# Nanobody variants against a Mycobacteriales cupin domain-containing protein

The target is a cupin domain-containing protein from Mycobacteriales, and the sequence may represent one domain of it. Its site spans strands, loops and helical segments, with both acidic and hydrophobic side chains.

Target sequence: MNPPLQARAFSVNWDDIEEDVIRPGVRRKIYATDEVMLCWHHLSRGMDLRPHSHGDFDQLALVLEGEADYYVEGIAHRMSAGSMLLVPAKQMHHIEPLSEFCINLDVFTPPRKDYAGIGFRTSDH

Starting nanobody: EVQLLESGGGEVQPGGSLRLSCAASGFTISKAVTSWYRQAPGKQREWVSTILRRGKTQYAESVKGRFTISRDNAKNTLYLQMSSLRAEDTAVYYCARHYGFVPSESLPAFLVWGQGTLVTVKP

Computed backbone of the complex, before any changes:
Amino acid sequence: MNPPLQARAFSVNWDDIEEDVIRPGVRRKIYATDEVMLCWHHLSRGMDLRPHSHGDFDQLALVLEGEADYYVEGIAHRMSAGSMLLVPAKQMHHIEPLSEFCINLDVFTPPRKDYAGIGFRTSDH
Amino acid sequence: EVQLLESGGGEVQPGGSLRLSCAASGFTISKAVTSWYRQAPGKQREWVSTILRRGKTQYAESVKGRFTISRDNAKNTLYLQMSSLRAEDTAVYYCARHYGFVPSESLPAFLVWGQGTLVTVKP
């Protein structure tokens, strides 16, 4: 009789994960556990900016590469590699790349169930 | 529509071999993370093997050295070559496509499943 399985330690690179083109200039990769979801984004300068909000969760936004202005409630926060920013629930936000591209990492707890499946991706802007 | 269709199951003697196939449609298998799982009677579904986008493979300890995951990108098909089969390998085998990457067997919401194919290893 096997005991209940636990998550196992093993490494994976973002390059090993399927890329989904959300819209022109926005590409996403997802790493999801039952407690945490990581969304890696490649964001091109000049992409269409789409302010949005979420009602029931906070979002931790990081910039891993490049430079961007991250807007929360209309206030710009300059971010570069290593920068982190909490976006509280219900607050309007969006990111504007200032370099040719930036790599943005969003962290959600709990995982966004609405990101399962391709169709919802387009409806979230 | 994403669809996965397993085939190749059947009865086999201990020590025998089988190759399972999983025909994929609605997505490009070479760009995705795909896995095999199995469920023996009365047990929870368990992870067997994964192949990552760039072809890196991972195996459960119970099958390492006996099973090989692979894919044929031209046919959009995932395979599981099973050898040195044992009675404890008897299970319904499922292929699965990840939305992104799911490192834990406990998060099925981000997996799309086939209907399964039965493998029976005679005692």

All structures and effects on binding are computational predictions, not measurements. Numbering is sequential along each chain rather than by an antibody scheme. Every replacement is in the nanobody, and each variant is built on and compared with the running best, initially the starting design.

## Variant 1: R54K and F110P

R54 in CDR2 forms salt bridges with target D15 and D16, while F110 in CDR3 rests against target A32, M37 and A116. Predicted binding after R54K and F110P is much weaker. No reliable pose emerges. Lysine keeps the charge but has fewer hydrogen-bonding geometries, and proline removes an aromatic ring, so either could contribute.

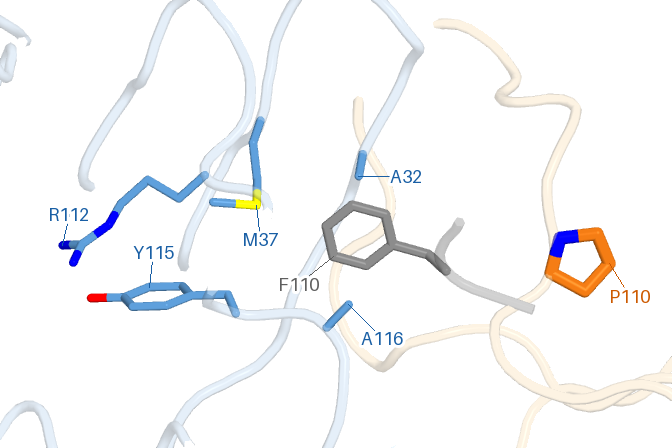
F110P is overlaid on the earlier pose near target A32, M37 and A116, with the old side chain gray, the new one orange and target residues blue. Only one of the repeated predictions is pictured each time, with dashes for its possible hydrogen bonds; the description keeps to bonds found in a majority of the models.

## Variant 2: R54N and F101M

R54 pairs with target D15 and D16. F101 in CDR3 contacts target F10, V12, I17 and Y31, and shares backbone hydrogen bonds with target I30 and A32. Applied to the running best, R54N with F101M strongly disfavors predicted binding. The nanobody's placement is uncertain, and the lost charge, the lost ring or both may be responsible.

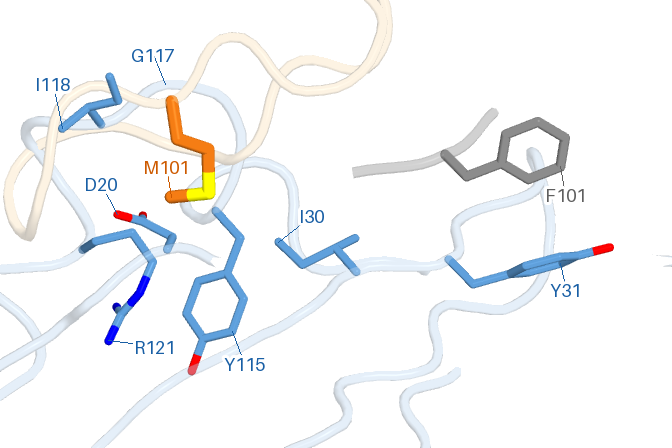
F101M is overlaid on the earlier pose near target I30, Y31 and Y115.

## Variant 3: F101S

F101S alone replaces the ring lying among target F10, V12, I17 and Y31. As modelled, it is a large loss for binding. No dependable pose is available, but small, polar serine probably cannot cover this hydrophobic patch.

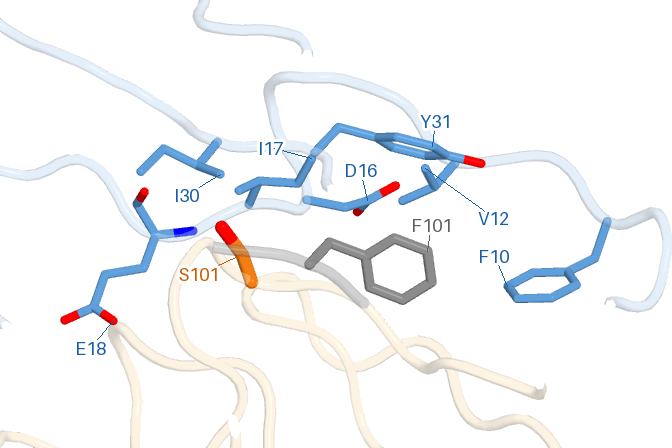
F101S is overlaid on the earlier pose among target F10, V12, I17 and Y31.

## Variant 4: R54K and F110G

R54 bridges target D15 and D16, and F110 covers target A32, M37 and A116. Computed binding after R54K and F110G is much weaker. The new contacts are unresolved. Glycine may leave hydrophobic surface uncovered, but R54K is again present, so the cause cannot be isolated.

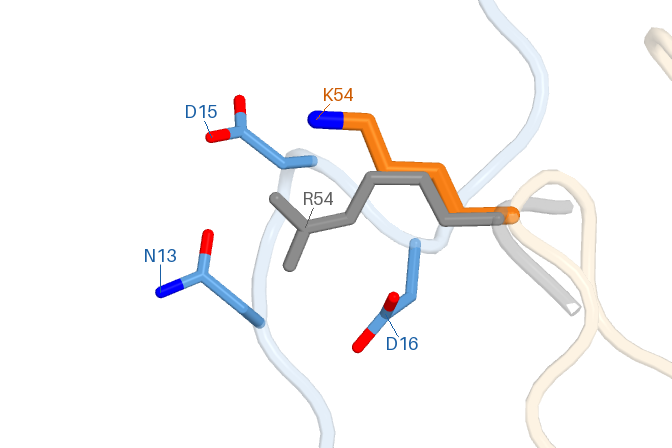
R54K is shown with target N13, D15 and D16.

## Variant 5: L52Y

L52 in CDR2 lies against target D16. Applied to the running best, L52Y strongly disfavors modelled binding. The complex has no well-defined arrangement. Tyrosine's larger, rigid side chain may fit poorly where branched leucine sits.

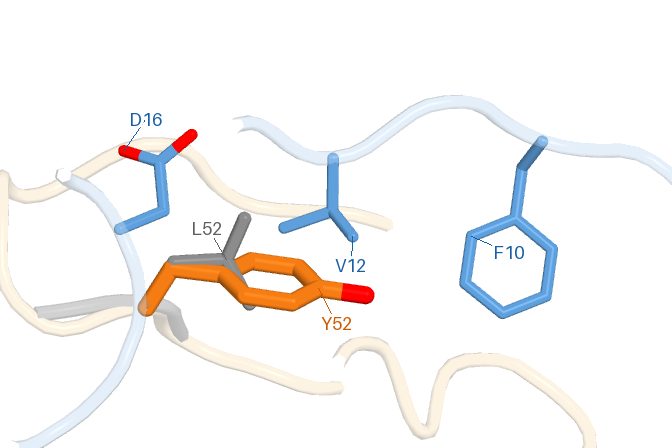
L52Y is overlaid on the earlier pose beside target F10, V12 and D16.

## Variant 6: L52N and L107W

L52 touches target D16, and L107 in CDR3 lies along target A32, T33 and D34. In the prediction, L52N with L107W is a large loss for binding. The pose is uncertain. Asparagine may supply too little nonpolar surface, or tryptophan too much bulk.

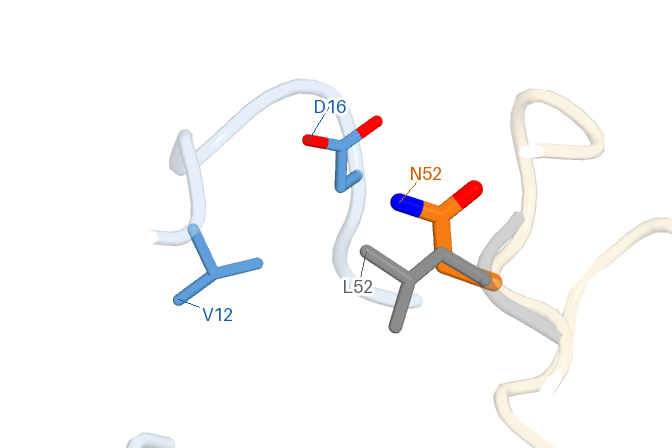
L52N is overlaid on the earlier pose beside target V12 and D16.

## Variant 7: Y99P

Y99 in CDR3 rests against target G117. Binding after Y99P is predicted to be much weaker. No new contacts can be assigned reliably. Proline removes the ring and restricts the backbone, which might disturb the nearby hydrogen bonds of nanobody F101.

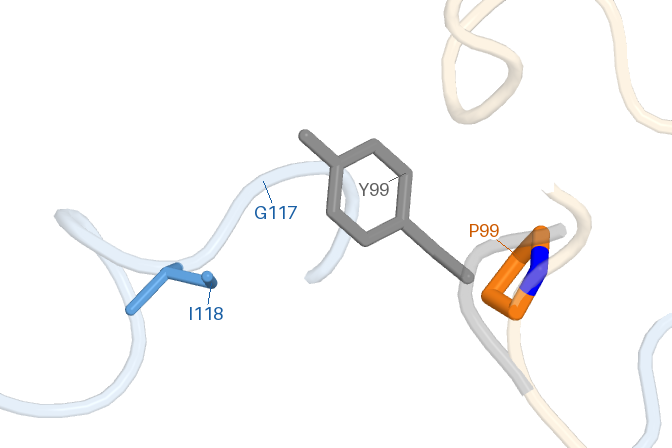
Y99P is overlaid on the earlier pose near target G117 and I118.

## Variant 8: L52R

L52R puts a positive charge in place of the leucine touching target D16. Applied to the running best, it strongly disfavors computed binding. No credible pose supports a new salt bridge. Shape may matter more than charge here, especially as nanobody R54 already pairs with that aspartate.

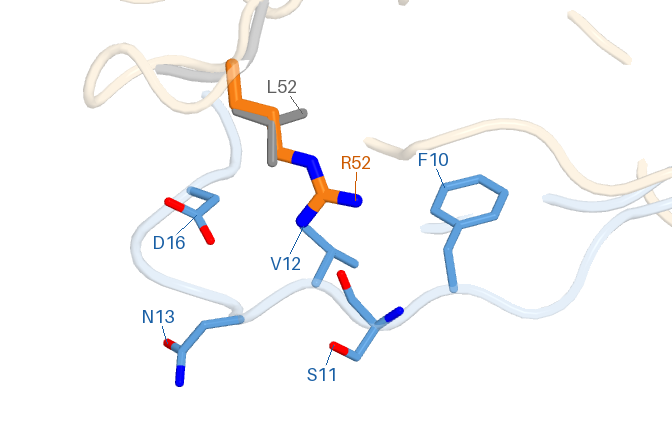
L52R is overlaid on the earlier pose near target V12, N13 and D16.

## Variant 9: G100F and L107F

G100 in CDR3 only grazes target I17 and I30, while L107 contacts target A32, T33 and D34. As computed, G100F with L107F is a loss for binding. The geometry is unresolved, though either added ring could crowd the loop against the target.

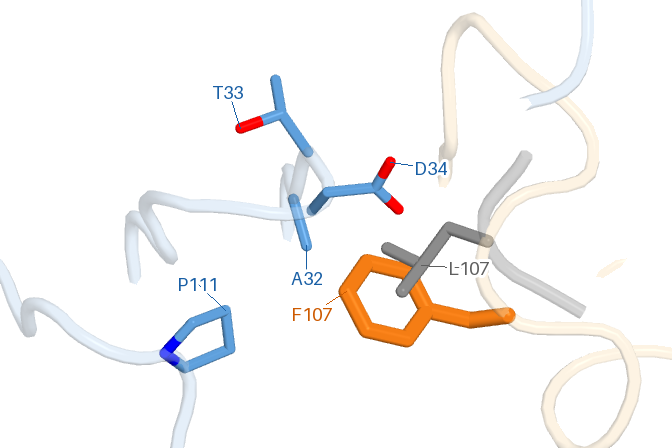
L107F is shown with target A32, T33, D34 and P111.

## Variant 10: K31T and F101Y

K31 in CDR1 makes marginal contact with target E18, and F101 sits among target F10, V12, I17 and Y31. Predicted binding after K31T and F101Y is much weaker, so the starting design remains the running best. Without a trustworthy pose, contacts do not explain the result. Losing a positive charge near target E18 could matter, but its effect is not separated from that of the added hydroxyl.

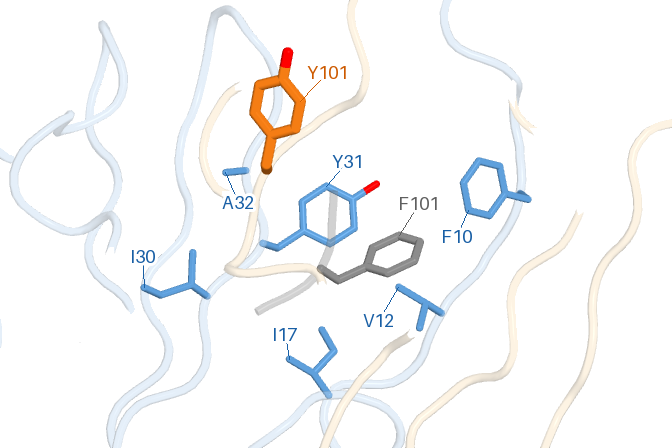
F101Y is overlaid on the earlier pose among target F10, V12, I17 and Y31.

## Variant 11: L52Y and K56T

In CDR2, L52 contacts target D16 and K56 brushes target S11. Applied to the running best, L52Y with K56T strongly disfavors predicted binding. Placement is again uncertain. L52Y is unfavorable alone, and K56T evidently does not rescue it.

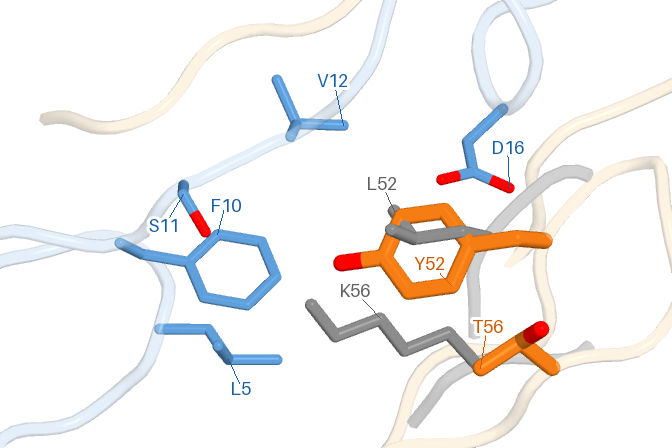
L52Y and K56T are shown with target F10, S11, V12 and D16.

## Variant 12: F101Y and A109V

F101 contacts target F10, V12, I17 and Y31, whereas A109 in CDR3 scarcely reaches target A116. As modelled, F101Y with A109V is a gain for binding, and this variant becomes the running best.

Y101 keeps the backbone hydrogen bonds to target I30 and A32 and the contacts with target V12, I17 and Y31. It loses target F10, which framework W47 of the nanobody now touches. V109 sits against target A116, plausibly filling space that alanine leaves open. Neither replacement is tested alone, and variant 10 suggests that the outcome with F101Y depends on what accompanies it.

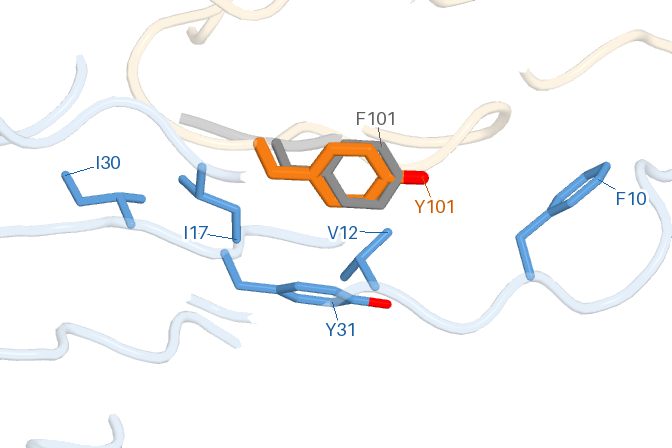
F101Y is shown with target F10, V12, I17, I30 and Y31.

## Variant 13: R53W

R53 in CDR2 hydrogen-bonds to the backbone of target D15, shares a backbone hydrogen bond with target D16, and lies against target D16 and I17. Computed binding after R53W is much weaker. No clear pose results. Neutral, bulky tryptophan probably cannot reproduce arginine's flexible polar reach along this acidic stretch.

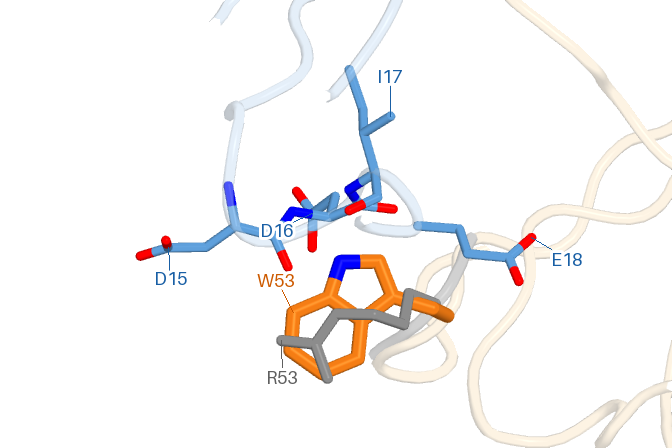
R53W is overlaid on the earlier pose beside target D15, D16, I17 and E18.

## Variant 14: P108S

P108 in CDR3 has no persistent contact with the target. Applied to the running best, P108S favors predicted binding and is carried forward with F101Y and A109V. S108 also lacks a consistent target partner, but nanobody L52 gains contact with target V12. The benefit is presumably indirect, perhaps because removing proline's constraint lets the loop settle differently.

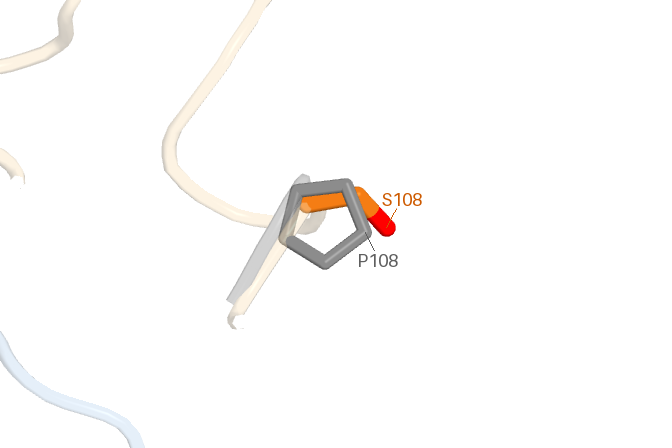
P108S is shown with no target residue close enough to be drawn.

## Variant 15: Q58E and Y99L

Q58 in CDR2 lies against target F10, and Y99 against target G117. In the prediction, Q58E with Y99L is a large loss for binding.

The pose shifts: E58 hydrogen-bonds to target S11, while L99 has no lasting target contact. Nanobody W47 loses target F10, and nanobody V109 loses a contact it makes with target K113 in the running best. The new hydrogen bond apparently fails to offset the lost packing, although neither replacement can be singled out.

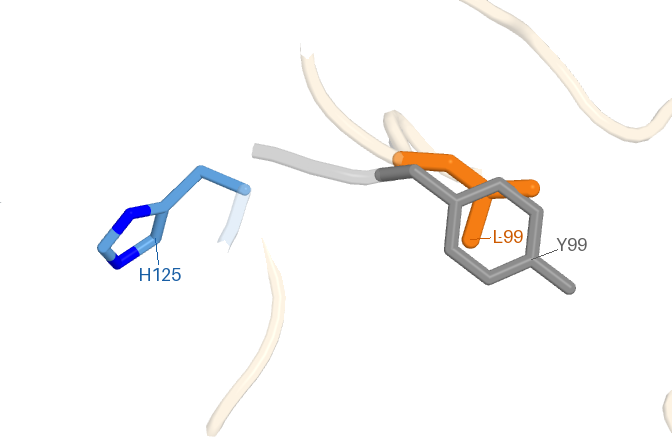
Y99L is shown near target H125, with the earlier nanobody overlaid on the new pose.

## Variant 16: L52F and V109D

L52 contacts target V12 and D16, and V109 contacts target K113 and A116. Binding after L52F and V109D is expected to be much weaker, and neither is kept. The arrangement is unresolved. Phenylalanine may crowd leucine's space, or aspartate may sacrifice nonpolar contact despite the nearby target lysine.

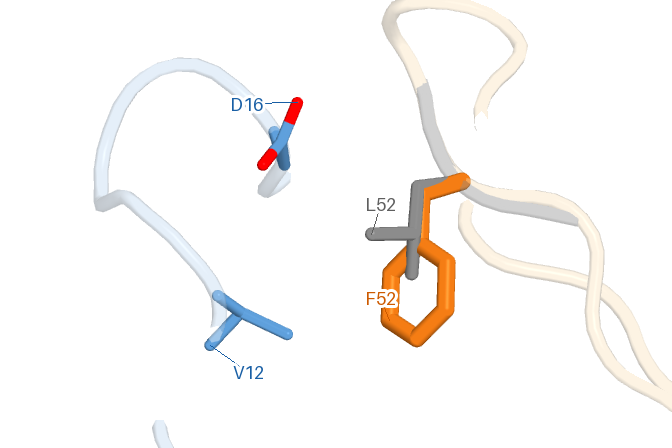
L52F is overlaid on the earlier pose beside target V12 and D16.

## Final design: F101Y, P108S and A109V

Variant 14 is the overall best. Its predicted binding is much stronger than that of the starting design, with moderate confidence in the modelled interface.

Final nanobody: EVQLLESGGGEVQPGGSLRLSCAASGFTISKAVTSWYRQAPGKQREWVSTILRRGKTQYAESVKGRFTISRDNAKNTLYLQMSSLRAEDTAVYYCARHYGYVPSESLSVFLVWGQGTLVTVKP

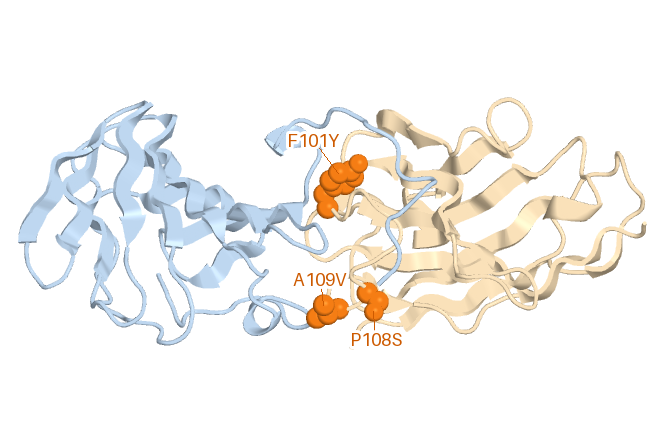
The whole final complex shows the target in pale blue and the nanobody in pale orange, with the side chains from F101Y, P108S and A109V as orange spheres.

## What the predictions favor against this target

The predictions favor a CDR3 that covers the target's hydrophobic surface. An aromatic residue at nanobody position 101 meets target V12, I17 and Y31 while its backbone pairs with target I30 and A32. Nanobody F110 spans target I30, A32, M37, P111, Y115 and A116, and nanobody Y99 covers target G117. The best design also has a small hydrophobic valine at 109 and serine at 108, although only the serine's benefit is isolated.

At the acidic patch, the favored nanobody keeps its arginines: R53 and R54 engage target D15 and D16, and R97 forms a salt bridge with target E18. Leucine is preferred at nanobody position 52, while nanobody W47 and Q58 contact target F10. Nanobody S106 and the backbone of L107 hydrogen-bond to target D34. The roles of W47, R97 and S106 rest on modelled contacts alone, since they are never replaced.

The clearest nanobody changes to avoid are tyrosine or arginine at 52, tryptophan at 53, proline at 99 and serine at 101, each of which sharply weakens predicted binding by itself. Replacing R54 or F110, enlarging G100 or L107, and placing acids at 58 or 109 also look unfavorable, but that evidence comes only from paired replacements.